Nanobody design against a Clostridium sigma-70 family sigma factor

The starting design is a 114-residue nanobody that sits against a mostly helical surface of a sigma-70 family RNA polymerase sigma factor from Clostridium. All structures and binding changes here come from computation, and none is a laboratory measurement.

Target sequence: MKNYDKIQVLVTKSKSGEDTAFEELLKHFKPLIIIQARDIYANGYDLDDLIQIGAIALFKAILAYDATNENFSNYATAAIKNNLKNLTFFRMKS

Starting nanobody: QVQLQESGGGLVQAGGSLRLSCAASGSISSNAITGWYRQAPGKQREFVAISDGKNALYAGSVKGRFTISRDNAKNTVYLQMNSLEPEDTAVYYCNVYQNNQNYWGQGTQVTVSA

This is the structural model for those sequences.
């Protein structure tokens, strides 16, 4: 069975808050977050801050994800990349 | 621009409770993501709780015992810690993400004795 099915189960468990499912998802996506963070390094941030911003993107993706035609891994990957790319000291989000 | 100051840590016996507070020097946005992390000696910083104000996710090891909350009128984030265990001993860090900015507190020590 593909990692896709395991990830989909973890997303459901994370939404319910029943166990360590968010931690397992975070472990799964941490290598991607680290790679994206190293490529981006924003002035005034260290690597740990960028990793946290990626974790926040994952959290928001879990809450917003609606099991449609898009698999969660692709959805979360896009969210992580977008949040890290848009990072600035002077940028405002509403 | 936002500075975070944790308080409420200390020494407590196993089974006890503590409430950590994290006071922000400026406004906490209604859209802010807030969280708590902890670091025990010799370990990496680990996730404890994260919230958008309406929803919260917790580490499995603290679920059912810890509750994250916030009072935006007081610009303060809270972590209620019940049924504390020695394994909860760590420095606890407050985190606020808002306006594309990530803010950390300096940490507060929690020590749980057997």
């Amino acid at each position: 069975m593909k990692n896709y099915d395991k990830i989909q189960v973890l997303v459901t468990k994370s939404k319910s808050g029943e166990d360590t499912a968010f931690e397992e998802l975070l472990k799964h996506f941490k290598p991607l977050i680290i790679i994206q963070a190293r490529d981006i390094y924003a002035n005034g941030y260290d690597l740990d801050d960028l990793i946290q911003i990626g974790a926040i993107a994952l959290f928001k993706a879990i809450l917003a994800y609606d099991a449609t035609n898009e698999n969660f891994s692709n959805y979360a990957t896009a969210a992580i990349k977008n949040n890290l790319k848009n990072l600035t000291f002077f940028r405002m989000k509403s | 621009q936002v500075q975070l100051q944790e308080s409420g840590g200390g020494l407590v016996q196993a089974g006890g409770s503590l409430r950590l507070s994290c006071a922000a020097s400026g406004s906490i946005s209604s859209n802010a993501i807030t969280g708590w992390y902890r670091q025990a000696p010799g370990k990496q910083r680990e996730f404890v709780a994260i919230s958008d104000g309406k929803n919260a996710l917790y580490a499995g090891s603290v679920k059912g015992r810890f509750t994250i909350s916030r009072d935006n009128a007081k610009n303060t984030v809270y972590l209620q810690m019940n049924s504390l265990e020695p394994e909860d001993t760590a420095v606890y860090y407050c985190n606020v993400y808002q306006n594309n900015q990530n803010y950390w507190g300096q940490g507060t020590q929690v020590t749980v004795s057997a």

Residues are numbered sequentially along each chain, without an antibody numbering scheme. The binder's Ile33 in CDR1 and Ile50, Asp52, Asn55 and Leu57 in CDR2 cover a hydrophobic patch formed by target Phe22, Ile56, Phe59 and Leu63. In CDR3, binder Tyr97 lies against target Ile53 and Ile56. Along the polar edge, binder Tyr37 and Asn95 hydrogen-bond to target Gln52, and binder Trp104 to target Asp49. This design is the first running best.

1. Following Asp52Thr, Asn95Tyr and Tyr97Trp, predicted binding is reduced. The original residues touch target Phe59, Gln52 and the Ile53/Ile56 pair, respectively, while the candidate has no reliable pose. Two larger rings may crowd the CDR3 side, but the edits cannot be judged separately.

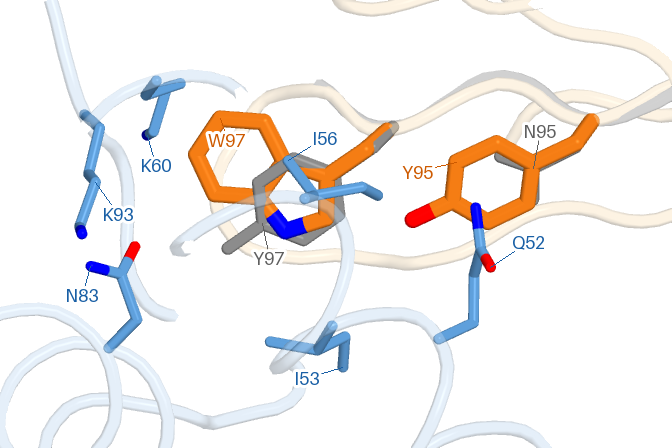
Tyr97Trp and Asn95Tyr overlaid on the earlier pose near target Gln52, Ile53 and Ile56, with old side chains gray, new ones orange and target residues blue. Here and below, any dashes link polar atoms that lie close in one sampled model; the description keeps to bonds found in a majority of the models.

2. The Asn102Asp candidate is computed to be detrimental to binding. Binder Asn102, in CDR3, rests on target Ile53, and with aspartate the nanobody cannot be placed with confidence. A negative charge may be unwelcome beside that hydrophobic residue and the nearby target Asp49.

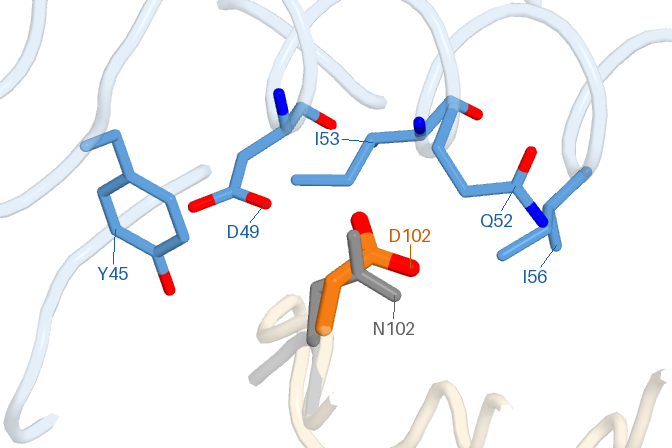
Asn102Asp overlaid on the earlier pose near target Asp49, Gln52 and Ile53.

3. Asn102Gln appears to impair modeled binding. Glutamine keeps the neutral amide and adds a methylene beside target Ile53, yet the pose again becomes uncertain. Charge alone therefore cannot explain both results, and the position seems sensitive to length as well.

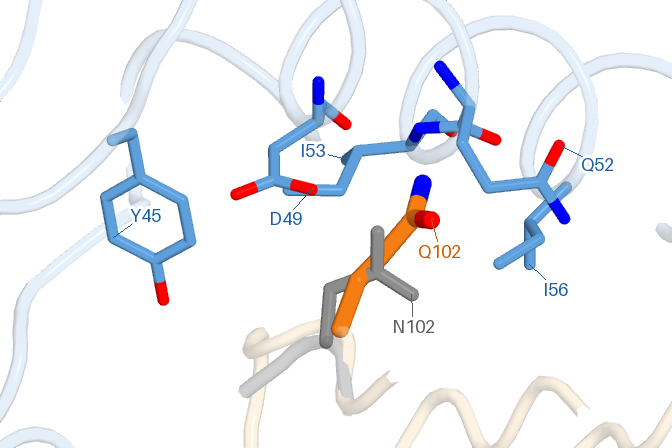
Asn102Gln overlaid on the earlier pose near target Asp49, Gln52 and Ile53.

4. Modeling suggests that, upon Ile50Trp, Asn95Tyr and Asn100Tyr, the binder loses affinity. Before the edits, binder Ile50 lies on target Ile56 and Phe59, binder Asn95 bonds to target Gln52, and binder Asn100 grazes target Asn86 and Leu87. No dependable pose remains, perhaps because the added rings are too bulky together.

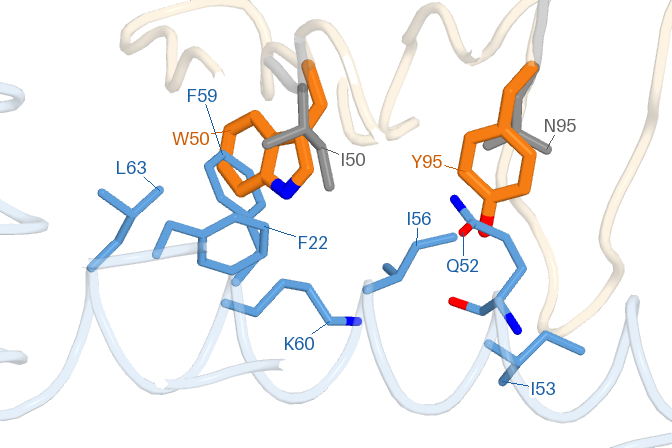
Ile50Trp and Asn95Tyr overlaid on the earlier pose near target Gln52, Ile56 and Phe59.

5. Following Ile33Gln, binding is predicted to weaken. Binder Ile33 nestles against target Ile56, Phe59 and Lys60, and the glutamine variant finds no clear placement. A polar amide probably makes a poor cover for this largely hydrophobic spot.

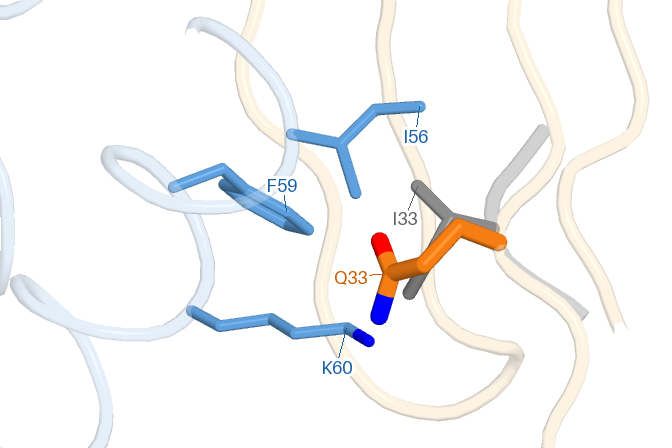
Ile33Gln with target Ile56, Phe59 and Lys60.

6. For Asn100Ala, the computed verdict is inconsequential. The CDR3 asparagine only brushes target Asn86 and Leu87, and alanine still brushes Leu87, so the amide seems to contribute little in this pose. The edit is not kept.

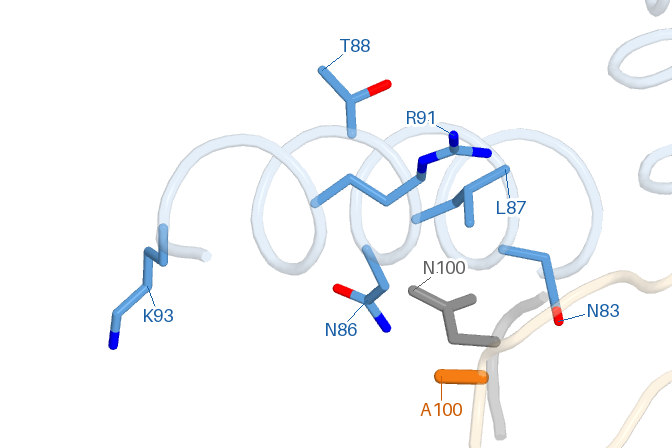
Asn100Ala with target Asn86 and Leu87.

7. Together, Asn55Ser, Leu57Asp and Gln101Arg appear to impair predicted binding. Binder Asn55 touches target Leu63, binder Leu57 covers target Phe22 and Phe59, and binder Gln101 just reaches target Phe90. The candidate's placement is unresolved. A carboxylate against two aromatic rings is a plausible cause, though it is not tested alone.

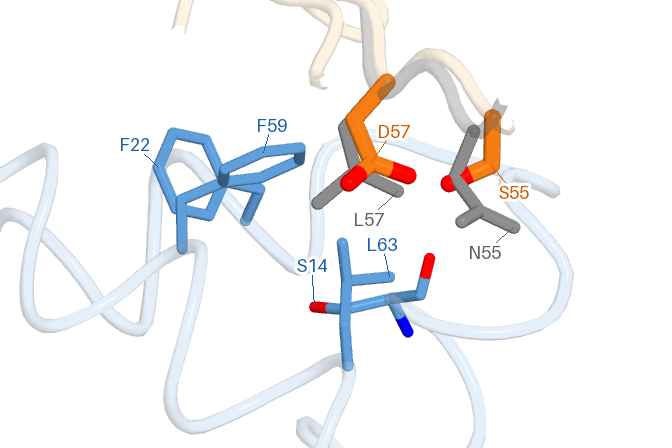
Leu57Asp and Asn55Ser overlaid on the earlier pose near target Phe22, Phe59 and Leu63.

8. Modeling suggests that, upon Tyr97Val, the binder gains a great deal of affinity. Valine keeps the contact with target Ile56 and gives up Ile53. Packing is also lost between binder Tyr37 and target Gln52, binder Ile50 and target Ile56, and binder Asn102 and target Ile53. These losses do not explain the gain, but a compact hydrophobic side chain may let the nanobody seat better. This candidate becomes the running best.

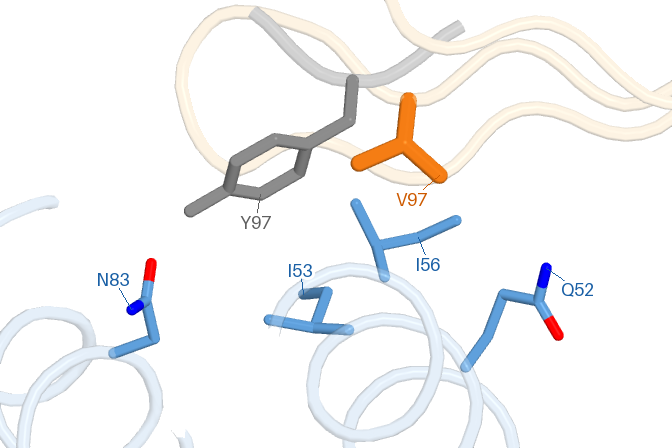
Tyr97Val with target Gln52, Ile53 and Ile56.

9. Following Asn31Asp, Leu57Phe and Val97Asp, modeled binding is reduced. The nanobody takes a different pose, with binder Asp97 leaving target Ile56 for a salt bridge to target Lys60. Binder Phe57 adds target Ala55 and Ile56 to the leucine's Phe22 and Phe59 contacts, while binder position 31 has no lasting contact before or after. The new salt bridge may be a poor trade for hydrophobic packing.

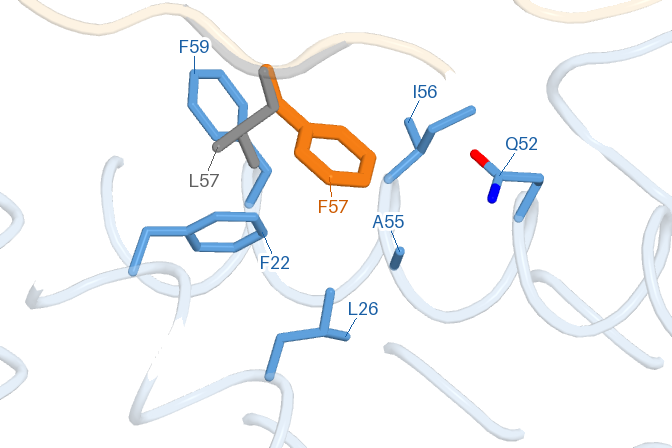
Leu57Phe, with the old binder overlaid on the new pose, near target Phe22, Ala55, Ile56 and Phe59.

10. The combination of Gly53Ser, Leu57Val and Asn102Gln is computed to be highly detrimental. In the running best, binder Asn102 hydrogen-bonds to target Asp49 and lies against Gln52, binder Leu57 covers target Phe22 and Phe59, and binder Gly53 has no regular partner. No trustworthy pose emerges. Asn102Gln has already fared poorly alone, and valine at 57 may add to the cost by covering less.

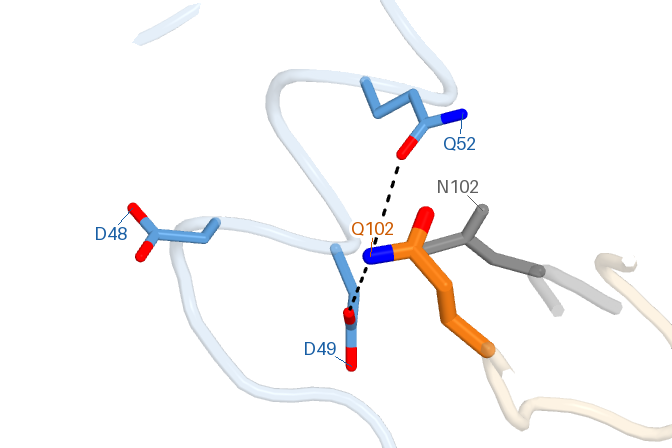
Asn102Gln with target Asp48, Asp49 and Gln52.

11. Leu57Phe on its own appears to improve predicted binding. The ring keeps target Phe22 and Phe59 and extends to Ser14, Asp19 and Leu63, apparently filling the aromatic patch more fully. Next door, binder Tyr58 gains a backbone-to-backbone hydrogen bond with target Asp19, and binder Lys63 meets target Thr20. The edit joins the running best, and the loss in candidate 9 now points toward its other edits.

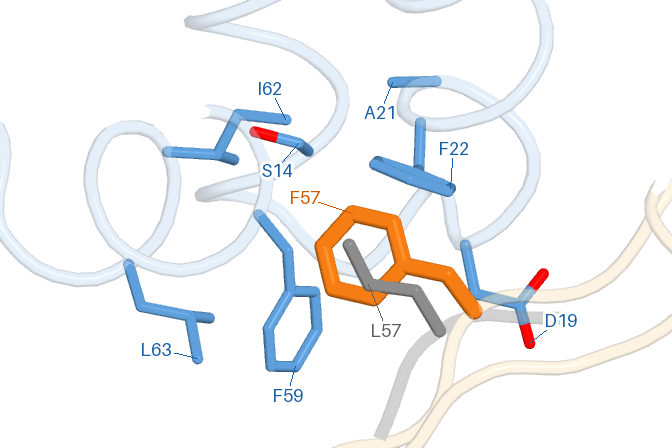
Leu57Phe with target Ser14, Asp19, Phe22, Phe59 and Leu63.

12. Modeling suggests that, upon Ala59Lys, the binder loses much of its affinity. The CDR2 alanine skims target Thr20 and Glu23, whereas lysine forms a salt bridge with Glu23 and the pose shifts. Binder Ile50 regains target Ile56, but binder Phe47 leaves target Glu23 and binder Phe57 leaves target Asp19 and Leu63. Accommodating the long side chain seems to cost more than the charge pair returns.

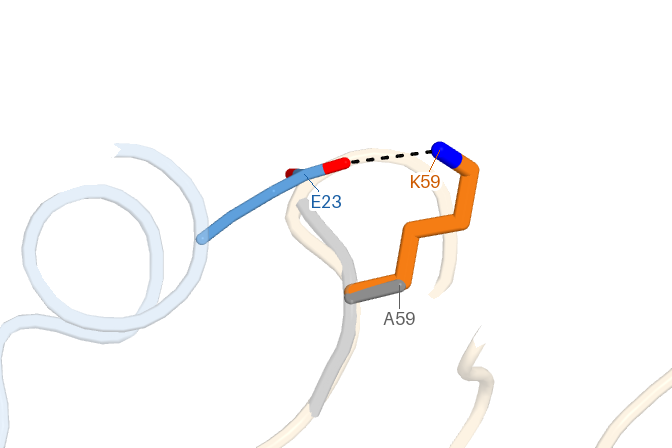
Ala59Lys, with the old binder overlaid on the new pose, beside target Glu23.

13. Following Val97Leu, Gln101Val and Asn102Asp, predicted binding is greatly reduced. The original residues pack against target Ile56 and hydrogen-bond to target Tyr45 and Asp49, respectively, and the new pose is unreliable. Valine has no side-chain hydrogen bond to offer, and binder Asp102 would face another carboxylate, but no one edit can be blamed.

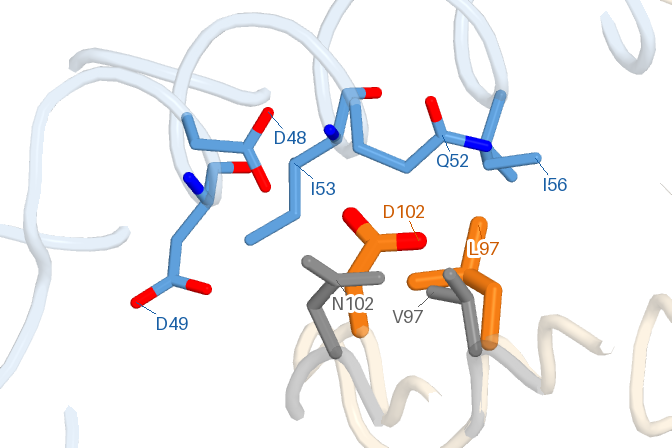
Asn102Asp and Val97Leu overlaid on the earlier pose near target Asp49, Gln52 and Ile56.

14. For Ile50Met, Ala56Leu and Tyr58Asn, the computed verdict is strongly detrimental. Binder Met50 keeps target Phe59 but trades Phe22 for Ile56. Binder Asn58 still touches target Asp19, though without the backbone hydrogen bond. Binder positions 56 and 57 lose contact with that aspartate, and binder Lys63 loses its salt bridge to it, suggesting that the grip on this target loop matters.

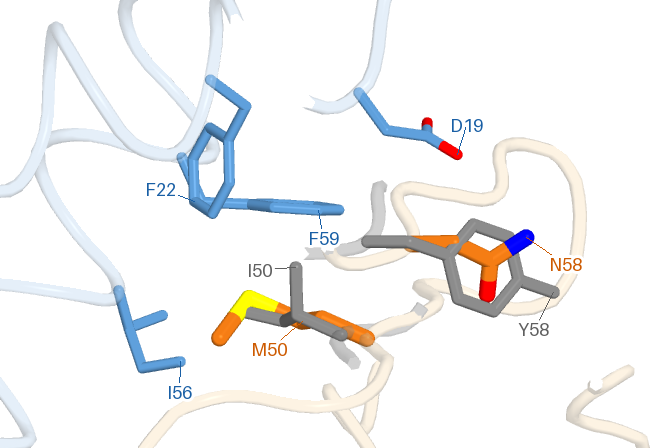
Ile50Met and Tyr58Asn with target Asp19, Phe22, Ile56 and Phe59.

15. Asn31Asp, Ile33Val and Tyr58Phe together appear to improve modeled binding. Binder Val33 keeps target Ile56 and Phe59 while releasing Lys60, and binder Phe58 preserves both the packing and the backbone bond with target Asp19. Binder position 31 still has no stable partner. The contacts neither explain the gain nor single out an edit, and all three enter the running best.

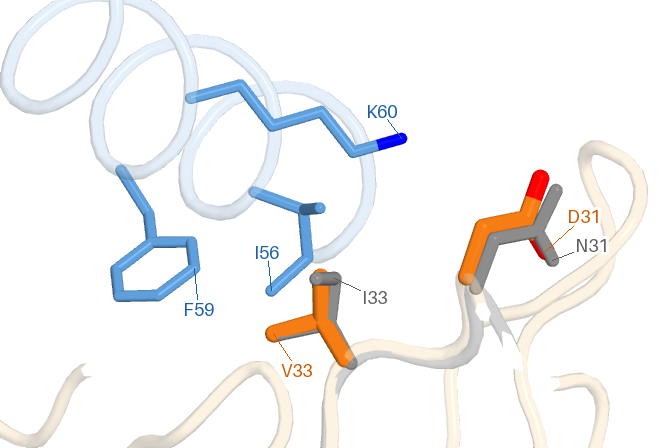
Ile33Val and Asn31Asp with target Ile56, Phe59 and Lys60.

16. Modeling suggests that, upon Val97Thr, the binder's affinity falls sharply. Threonine has valine's shape and still touches target Ile56, but swaps a methyl for a hydroxyl. Binder Tyr37, Asn102 and Trp104 gain contacts with target Gln52, Ile53 and Asp49, respectively, while binder Phe57 loses target Asp19 and Leu63 and binder Phe58 loses its backbone bond. Polarity here seems to unsettle the distant CDR2 contacts.

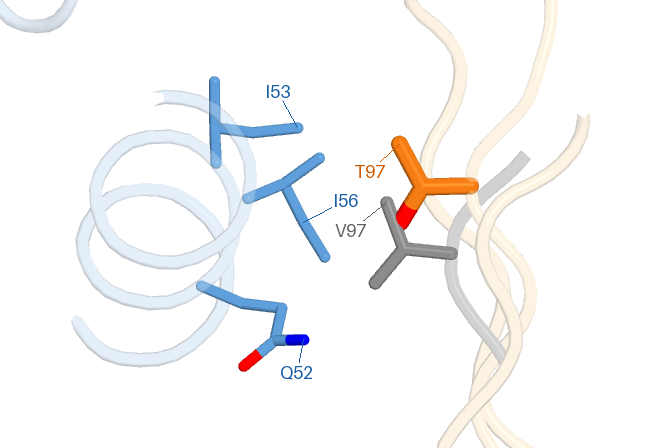
Val97Thr with target Gln52, Ile53 and Ile56.

17. Following Asn95Ala, predicted binding is much weaker. Alanine still touches target Gln52 but cannot make the amide's hydrogen bond. Binder Val33, Tyr37 and Arg45 pick up packing, yet binder Phe47 loses target Glu23 and binder Phe57 loses target Asp19 and Leu63. The missing bond probably helps set the angle of the whole nanobody.

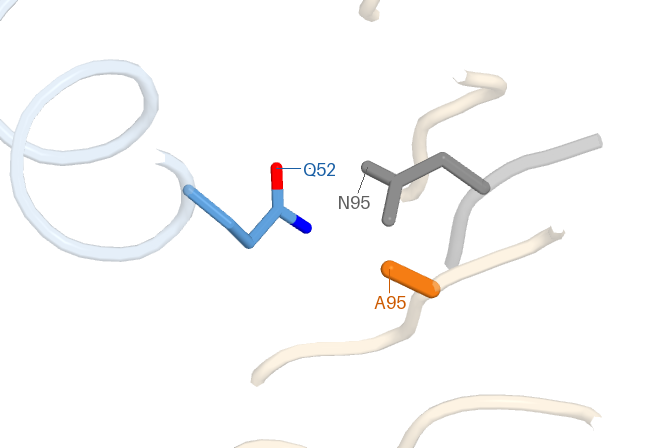
Asn95Ala beside target Gln52.

18. The Val97Ala candidate is computed to be very detrimental. Alanine still reaches target Ile56, and the packing that binder Tyr37, Ile50 and Asn102 lost in candidate 8 returns. However, binder Phe47 parts from target Glu23, and binder Phe57 from target Asp19 and Leu63. A lone methyl appears too small to hold the seating that valine supports.

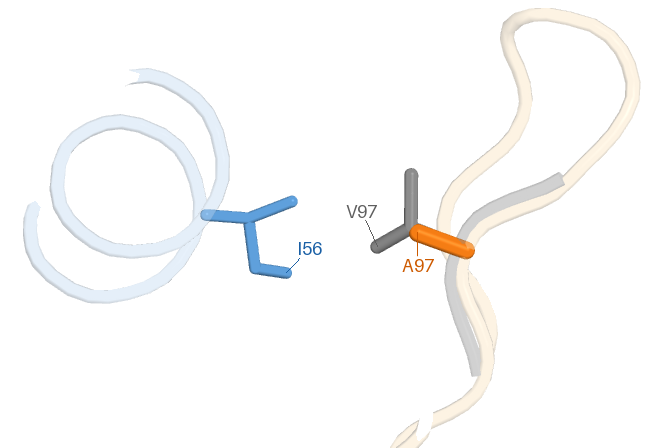
Val97Ala, with the old binder overlaid on the new pose, beside target Ile56.

The best design overall is candidate 15, carrying Asn31Asp, Ile33Val, Leu57Phe, Tyr58Phe and Tyr97Val. Its interface is modeled with confidence, and it is predicted to bind far better than the start.

Final nanobody: QVQLQESGGGLVQAGGSLRLSCAASGSISSDAVTGWYRQAPGKQREFVAISDGKNAFFAGSVKGRFTISRDNAKNTVYLQMNSLEPEDTAVYYCNVVQNNQNYWGQGTQVTVSA

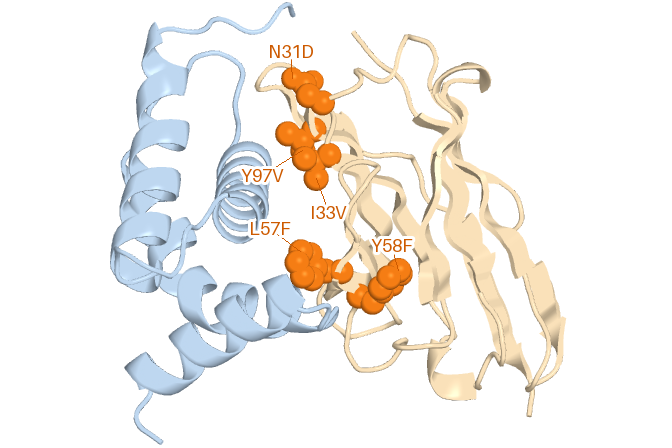
The final complex, with the target pale blue, the binder pale orange and the side chains that differ from the start as orange spheres.

Against this target, the predictions favor closely fitted hydrophobic side chains over Phe22, Ile56, Phe59 and Leu63. Binder position 57 does best with phenylalanine, supported by isoleucine at 50 and a branched aliphatic residue at 33. Binder position 97 favors valine against target Ile56: tyrosine seems too large, alanine too small and threonine too polar.

Around that core, the predictions favor keeping binder Asn95 bonded to target Gln52, binder Asn102 bonded to target Asp49, and the backbone of an aromatic binder residue 58 paired with target Asp19. The final model also has salt bridges from binder Arg45 to target Asp48 and from binder Lys63 to target Glu18, though neither is tested directly.

The predictions disfavor glutamine at binder position 33, aspartate or glutamine at 102, and lysine in place of the small alanine at 59. New contacts are a poor guide when they come at the expense of the existing fit. Both candidates whose edited residues form new salt bridges move the pose and fare worse, and several of the largest predicted losses pull binder Phe57 away from target Asp19 and Leu63.